A lysine on a target helix stood out at this site, offering its positive charge a short way from a hydrogen-bonding asparagine and a small alanine. The target was a Bet v I/Major latex protein domain-containing protein from Dothideomycetes, and the binder was an antibody Fv.

Target sequence: MPFPVLFAIDGSHRHEIMLVESTDSLKALNAKISSLAADSPNCQEFMSKYKKKGGAQHITEMKVRWSTAGREAKTWPATTTVTQDNLEAVLKMVEISGIGRDVLEVKLEAGEEEGKE

Starting design: VH: EVQLVESGGGLVQPGGSLRLSCAASGFTFRGYDMNWVRQAPGKGLEWVGEILTKANDYTTHYAESVKGRFTISRDDSKNSLYLQMNSLKTEDTAVYYCARIYGPSSRPVGRPLPTSPWGQGTTVTVSS VL: DIVMTQTPLSLSVTPGQPASISCKSSQSLWFSNGKYLLNWVLQKPGQSPQRLIYELSSRASGVPDRFSGSGSGTDFTLKISRVEAEDVGVYYCMQDLDRTTFGQGTKLEIK

Structure prediction before any mutation:
């Protein structure tokens, strides 16, 4: 059953919301985030700086930021880098933790493509 | 301009090995999933496999027809994509294209996708 | 794998007349971002393939508006409103929802 997840683009103060399934592949998750980043009004202000590049913006890093509430800092990391191997577990933890506690963070870079200036 | 140039094709015997290369230029190579697609003589297009970006752990996926025999790799510092083909069979005879197949993660902000050139292809012939 | 089935496999058209190519997928191509991940690719004689349509109905840059894509669920159509001589080649539908797969191709010829 799909569940809501918050994500934030590094360098932005805006959050966006998406539905995920714990079995989503890393490719599917990446595609979902990239599409929302490009099209969502909630990302528009931050993403406007990429309009003149001609190419797609690209995710260079994906991690979850774990809420510190009710968690011991010694045993609970502040963030976990999302990998293909840990993705299902990460998404299940985000789901179990509850809506709005843990946030998926992404870092983007501008792509460039010759001949489209 | 965006360019993809394949090389390394040739004649090889069944059971042999061959390594294809693809040199990319004109775009931010490290940001795109990359693909190998082949076309047997007189036949349609067949996807061979993909390799994802670093952000997706360079994950690879393969068509069942080549799984276990072919290995895709990339070197983002050299803007290069590779296909290692082992245990070649006569049915692997084809033109092999390096392709940037756009998905939702590859959309430019506020612009349509380009027609997206594939490479010109490199020919692999597996024959005794 | 998602199987893509094209009909017809060959099409002969008088210049100026419309053409229609059907593509059927073995499962829905609906992606959670609200788009169908169905593409159309053209391979002109002696050339490498090129993108015509992506995300069901969006034309790639420079593609004439006589090309249009439509469909839903598992049934998709490429239409050419007025076929021109430069449109000859093999048309493939292609999905990139999961492990990119192609239809068999439809060869378009001028009568």
């Amino acid at each position: 059953m799909p569940f809501p997840v918050l994500f934030a683009i590094d360098g932005s103060h805006r959050h966006e919301i998406m539905l995920v399934e714990s079995t989503d592949s890393l490719k599917a998750l990446n595609a979902k985030i990239s599409s929302l980043a490009a099209d969502s009004p909630n990302c528009q202000e931050f993403m406007s700086k990429y309009k003149k590049k001609g190419g797609a913006q690209h995710i260079t890093e994906m991690k979850v930021r774990w809420s510190t509430a009710g968690r011991e800092a010694k045993t609970w990391p502040a963030t976990t880098t999302v990998t293909q191997d840990n993705l299902e577990a990460v998404l299940k933890m985000v789901e179990i933790s509850g809506i709005g506690r843990d946030v998926l963070e992404v870092k983007l870079e501008a792509g460039e493509e010759e001949g489209k200036e | 301009e965006v360019q993809l140039v394949e090389s390394g094709g040739g004649l090889v015997q069944p059971g042999g090995s061959l390594r294809l290369s693809c040199a990319a230029s004109g775009f931010t190579f490290r940001g795109y999933d990359m693909n190998w697609v082949r076309q047997a003589p007189g036949k349609g297009l067949e996807w061979v496999g993909e390799i994802l970006t670093k952000a997706n752990d360079y994950t690879t996926h393969y068509a069942e027809s080549v799984k276990g025999r072919f290995t895709i790799s990339r070197d983002d510092s050299k803007n290069s994509l590779y296909l290692q083909m082992n245990s070649l069979k006569t049915e692997d005879t084809a033109v092999y294209y390096c392709a940037r197949i756009y998905g939702p993660s590859s959309r430019p902000v506020g612009r349509p996708l380009p027609t997206s050139p594939w490479g010109q292809g490199t020919t692999v012939t597996v024959s005794s | 794998d998602i199987v893509m089935t094209q009909t017809p496999l060959s099409l002969s058209v008088t210049p100026g007349q419309p053409a229609s190519i059907s593509c059927k997928s073995s499962q829905s191509l609906w992606f959670s971002n609200g788009k169908y991940l169905l593409n159309w690719v053209l391979q002109k004689p002696g050339q490498s393939p090129q993108r015509l349509i992506y995300e069901l109905s969006s034309r790639a840059s420079g593609v004439p508006d006589r090309f249009s894509g439509s469909g839903s669920g598992t049934d998709f159509t490429l239409k050419i409103s007025r076929v021109e001589a430069e449109d000859v080649g093999v048309y493939y539908c292609m999905q990139d929802l999961d492990r990119t797969t192609f239809g068999q191709g439809t060869k378009l010829e001028i009568k």

Every structure, and every gain, loss or tie, was computed rather than measured. Binder residues carry HC or LC for the heavy or light chain, and residues without a chain label belong to the target. Numbering is sequential along each chain.

## Candidate 1

The predicted outcome of LC S32P with LC N33D was a loss of binding. In CDR-L1, the serine had hydrogen-bonded to K32 and the asparagine to S35. The variant could not be placed reliably on the target. Proline lacks serine's hydroxyl and aspartate adds a charge, so either could have disturbed these bonds. The starting design remained the current lead.

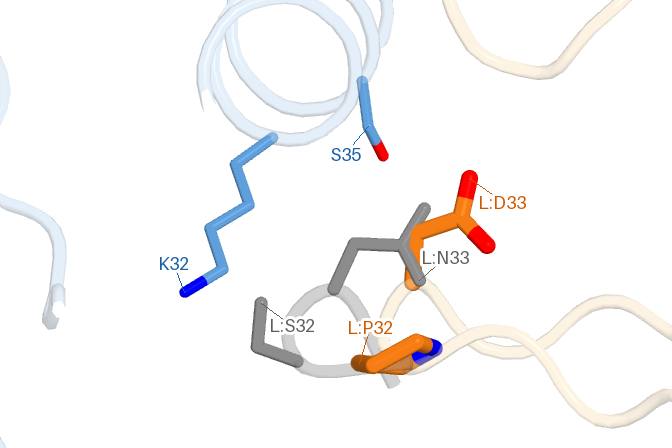
LC S32P and LC N33D beside target K32 and S35, with old side chains in gray, new ones in orange and target residues in blue. The close-ups each come from a single predicted structure, whose polar contacts are dashed; the description keeps to bonds found in a majority of the models.

## Candidate 2

In the HC S105A variant, modelled binding was weaker than in the current lead. This CDR-H3 serine had rested against A31. Only a hydroxyl was removed, but with no trustworthy structure for the variant, the cause stayed unclear.

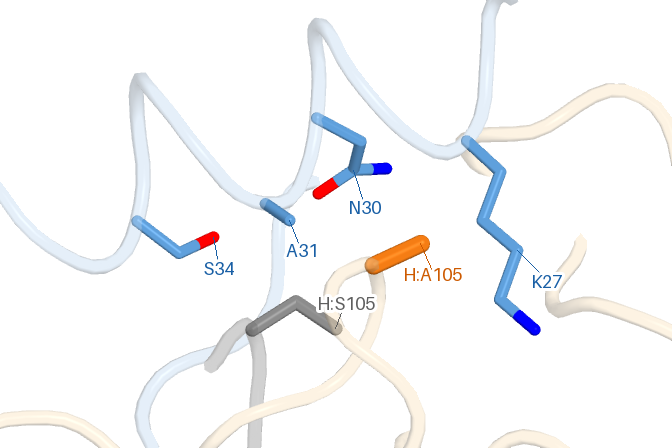
HC S105A overlaid on the earlier design's pose, near target N30, A31 and S34.

## Candidate 3

HC A55L and HC R111I came at a predicted cost to complex formation. The CDR-H2 alanine had sat against strand residues I59 and T60, and the CDR-H3 arginine against G54. The new arrangement was uncertain. Leucine may have crowded the strand, though the arginine's removal could equally have mattered.

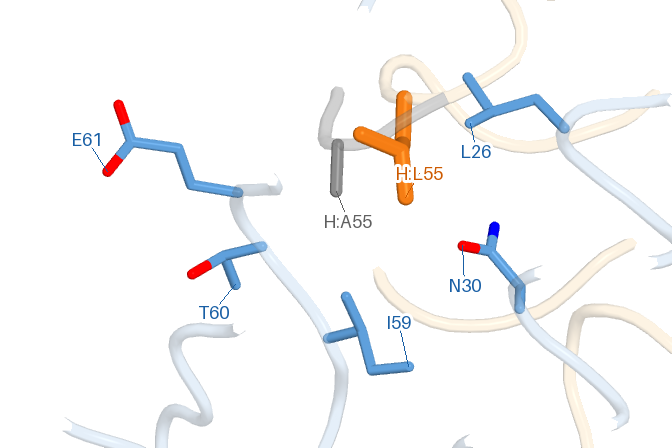
HC A55L with target N30, I59 and T60.

## Candidate 4

Owing to HC S106M, the modelled complex weakened. The serine, in CDR-H3, had only grazed A56. No dependable placement emerged for the longer methionine, and so faint an original contact did not explain the loss.

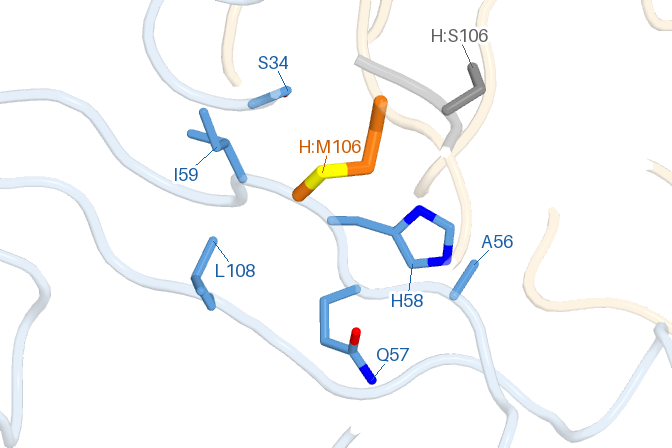
HC S106M among target A56, Q57 and H58.

## Candidate 5

The computed result of HC P108M with HC R111E was reduced binding. The CDR-H3 proline had skimmed the loop from G54 to A56, while the arginine lay against G54. The new contacts were unresolved. A looser CDR-H3 or a negative charge near the target's acidic tail could have been responsible.

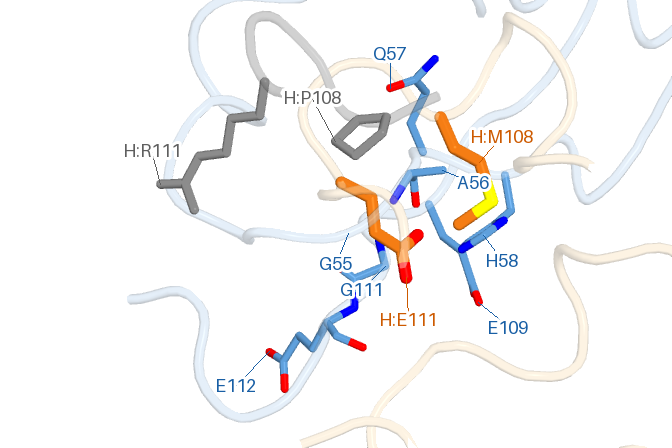
HC P108M and HC R111E overlaid on the earlier pose, with target G55, A56, E109 and E112.

## Candidate 6

With HC L52S and HC S105Q, predicted binding was stronger than in the current lead. The CDR-H2 leucine had pressed on K27, which serine only brushed, while glutamine kept the contact with A31. Nearby, the HC A55 backbone gained a hydrogen bond to N30, HC N56 shifted from L26 to K27, and HC D57 settled against Q84, although CDR-L1 lost some packing. A smaller residue may have let CDR-H2 reseat, but neither mutation was tested alone. This candidate became the current lead.

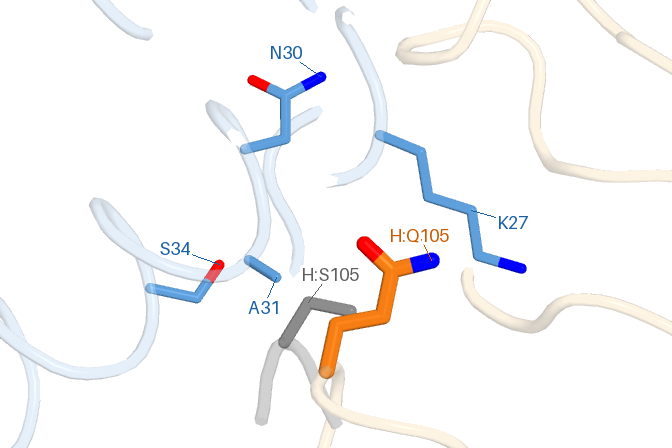
HC S105Q beside target K27, N30, A31 and S34.

## Candidate 7

HC R107I and HC V109S brought a large predicted loss in complex formation. In the current lead's CDR-H3, the arginine lightly touched A56 and Q57, and the valine leaned on K51. The variant had no reliable binding geometry, so the removal of a charge and of a nonpolar contact both remained possible causes.

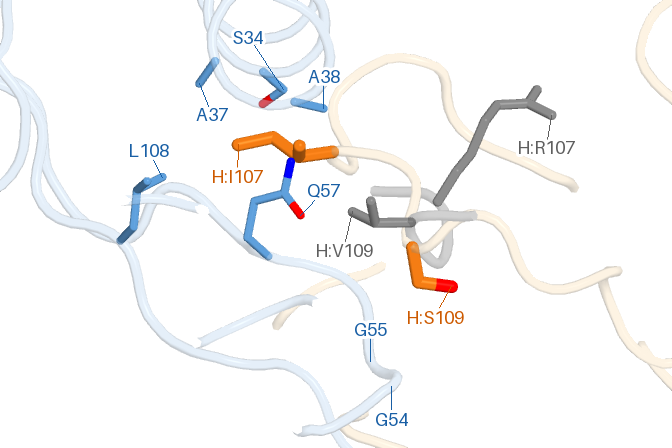
HC R107I and HC V109S overlaid on the earlier pose, near target A38, G54 and Q57.

## Candidate 8

After HC P104L and HC Q105S, the modelled complex held about as well as before. Leucine took over the CDR-H3 proline's contact with A31, whereas serine left A31 and merely brushed S34, Q57 and H58. New packing elsewhere, including HC V109 on Y50 and LC F31 on A28, may have compensated. Neither mutation was kept.

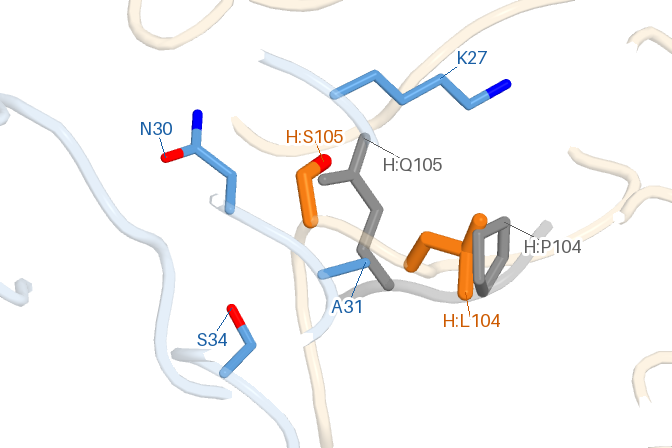
HC P104L and HC Q105S with target N30, A31 and S34.

## Candidate 9

The predicted outcome of HC A55L with HC R111V was a steep loss of binding. The alanine had fitted against I59 and T60 with its backbone bonded to N30, and the arginine had hydrogen-bonded to the G54 backbone. As in candidate 3, no convincing pose emerged, and crowding by leucine could not be separated from loss of the arginine.

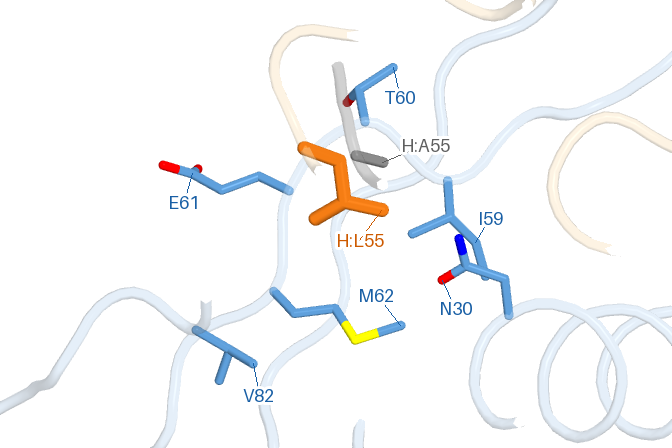
HC A55L near target N30, I59, T60 and V82.

## Candidate 10

In the HC N56Y variant, computed binding was far weaker than in the current lead. This CDR-H2 asparagine had lain against K27 and hydrogen-bonded to N30. The tyrosine's position was uncertain, but its ring plausibly suited this spot less well than a compact amide.

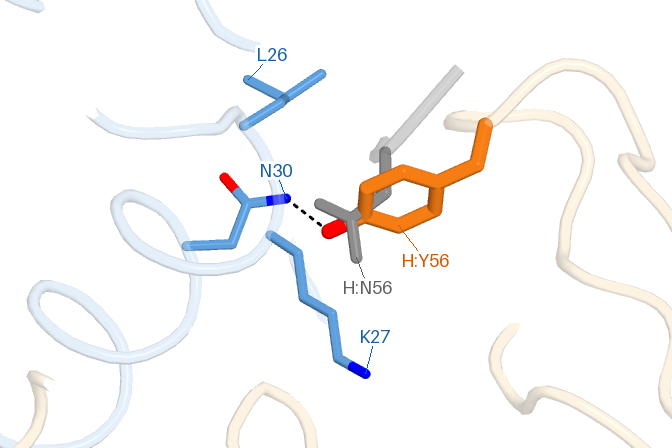
HC N56Y beside target L26, K27 and N30.

## Candidate 11

HC Y102M and HC Q105A brought a predicted gain in complex formation. The CDR-H3 tyrosine had only grazed E113, and methionine made no lasting target contact. Alanine stayed against A31. HC Y32 gained packing on A56 and a hydrogen bond to its backbone, and HC P108 met G55, while HC A55 lost its contacts with N30 and I59. Since alanine had fared worse in candidate 2, the benefit may have depended on the methionine or the earlier HC L52S. Both mutations entered the current lead.

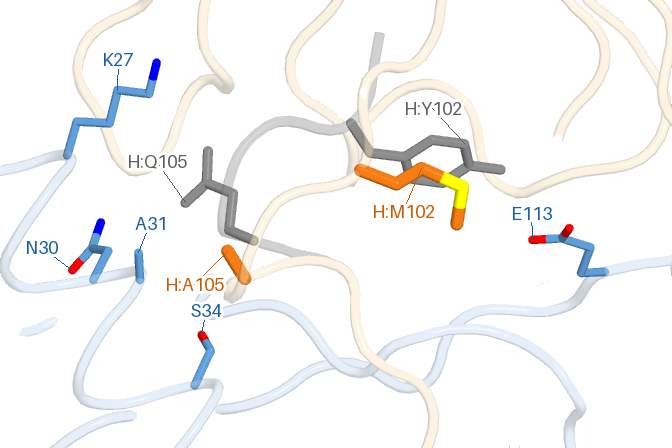
HC Y102M and HC Q105A with target A31, S34 and E113.

## Candidate 12

Owing to HC T53Y, the modelled complex strengthened. The CDR-H2 threonine had made no consistent contact. Tyrosine packed against H58 and I59 and hydrogen-bonded to N30 and the I59 backbone, while HC A55 regained I59. A long ring tipped with a hydroxyl apparently suited the space between helix and strand. The mutation was carried into the current lead.

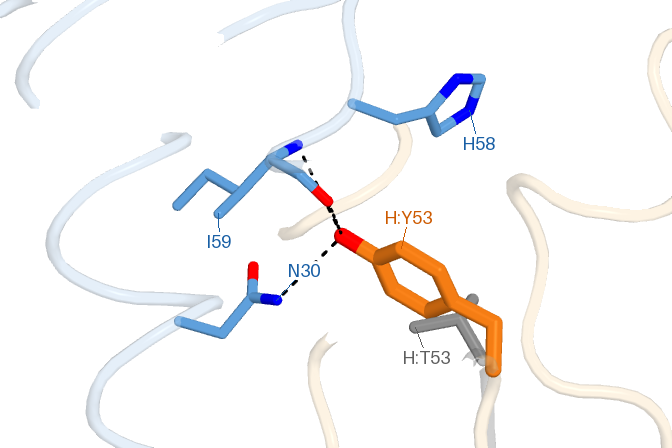
HC T53Y with target N30, H58 and I59.

## Candidate 13

The computed result of HC A105R with LC L56G was a loss of binding. Arginine spread beyond A31 to N30 and S34, but HC G31 and HC Y32 lost hold of H58. The CDR-L2 position had no steady target contact before or after. The bulky arginine may have displaced CDR-H1, although an indirect effect of glycine remained possible.

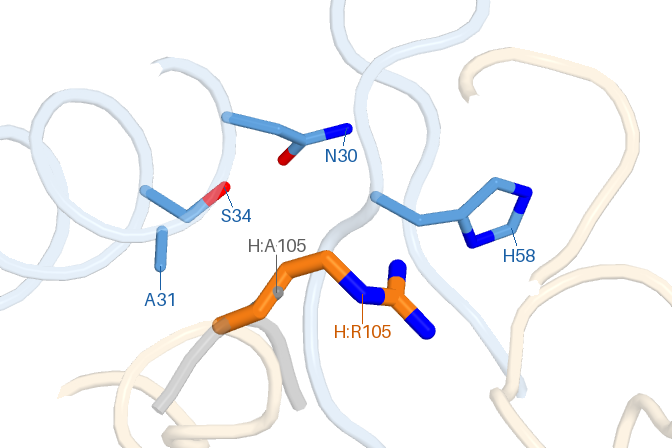
HC A105R near target N30, A31, S34 and H58.

## Candidate 14

With HC N56D, predicted binding was far weaker than in the current lead. Aspartate still touched K27 and hydrogen-bonded to N30, but no longer packed against N30. HC Y53 lost its bond to N30 as the HC A55 backbone gained one, and HC D57 lost its packing on Q84. Unlike asparagine, a charged aspartate side chain cannot donate a hydrogen bond, which may have upset this network despite the nearby lysine.

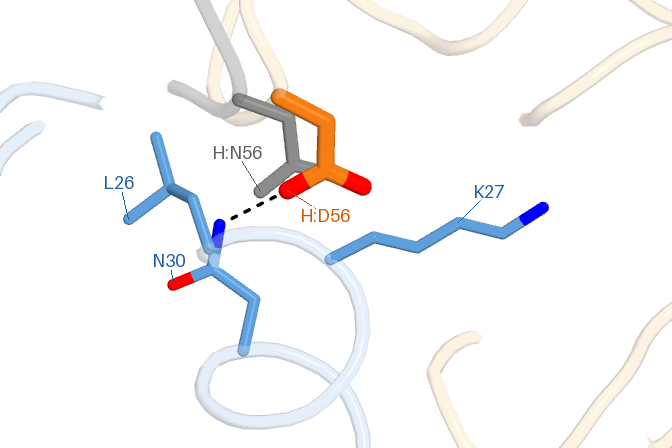
HC N56D beside target L26, K27 and N30.

## Candidate 15

HC E50H and HC P104D came at a heavy predicted cost to complex formation. The CDR-H2 glutamate had formed a salt bridge with K27, and the proline had rested on A31. The variant could not be positioned with confidence. Removing the lysine's partner and setting a charge against a methyl group were both plausible penalties.

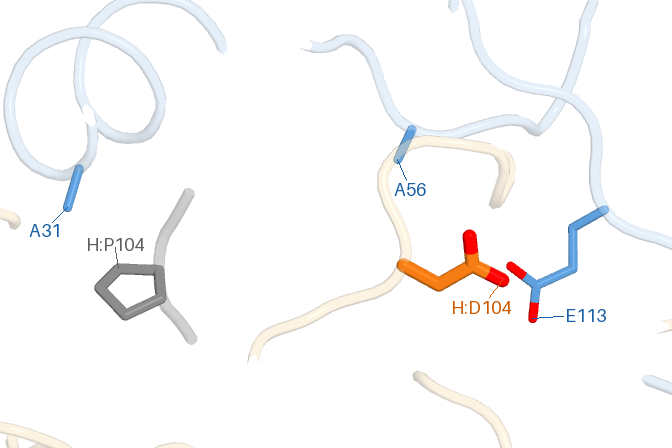
HC P104D overlaid on the earlier pose, with target A31, A56 and E113.

## Candidate 16

Owing to HC N56Y and HC A105N, the modelled complex weakened greatly. Tyrosine kept the contacts with K27 and N30 and added L26, while the new asparagine touched A31 and bonded through its backbone to S34. However, the salt bridge from HC E50 to K27 disappeared, as did the CDR-H1 contacts with H58. These losses probably outweighed the additions, consistent with tyrosine's result in candidate 10.

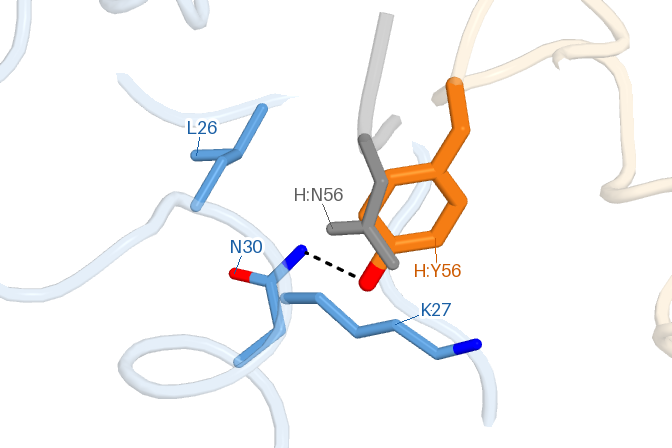
HC N56Y with target L26, K27 and N30.

## What the predictions favored

The best design was candidate 12, with far better predicted binding than the start. It carried HC L52S, HC T53Y, HC Y102M and HC S105A.

Final design: VH: EVQLVESGGGLVQPGGSLRLSCAASGFTFRGYDMNWVRQAPGKGLEWVGEISYKANDYTTHYAESVKGRFTISRDDSKNSLYLQMNSLKTEDTAVYYCARIMGPASRPVGRPLPTSPWGQGTTVTVSS VL: DIVMTQTPLSLSVTPGQPASISCKSSQSLWFSNGKYLLNWVLQKPGQSPQRLIYELSSRASGVPDRFSGSGSGTDFTLKISRVEAEDVGVYYCMQDLDRTTFGQGTKLEIK

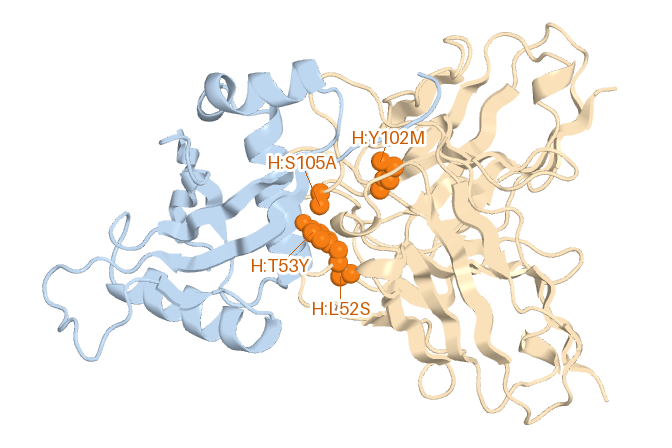
The final complex, with the target in pale blue, the binder in pale orange and side chains that differ from the start as orange spheres.

The predictions favored acidic partners for K27 at HC D33 and HC E50, a tyrosine at HC 53 linking N30 to H58 and I59, and a compact, neutral amide at HC 56. The last two had the clearest support, from single mutations. Small residues at HC 55 and HC 105 and a nonpolar one at HC 104 fitted against the strand and A31, though the preference at HC 105 depended on context.

Around this core, CDR-H1 held H58, HC R30 and HC R100 paired with E109 and E113, and HC V109 and HC R111 rested on K51 and G54. CDR-L1 supplied an aromatic ring against A31 and K32, an amide for S35 and a lysine for D39.

The predictions argued against tyrosine or aspartate at HC 56 and methionine at HC 106. Less certainly, since these mutations came in pairs, they disfavored leucine at HC 55, replacing HC R107 or HC R111, altering the polar residues of CDR-L1, and adding contacts at the expense of those with K27 and H58.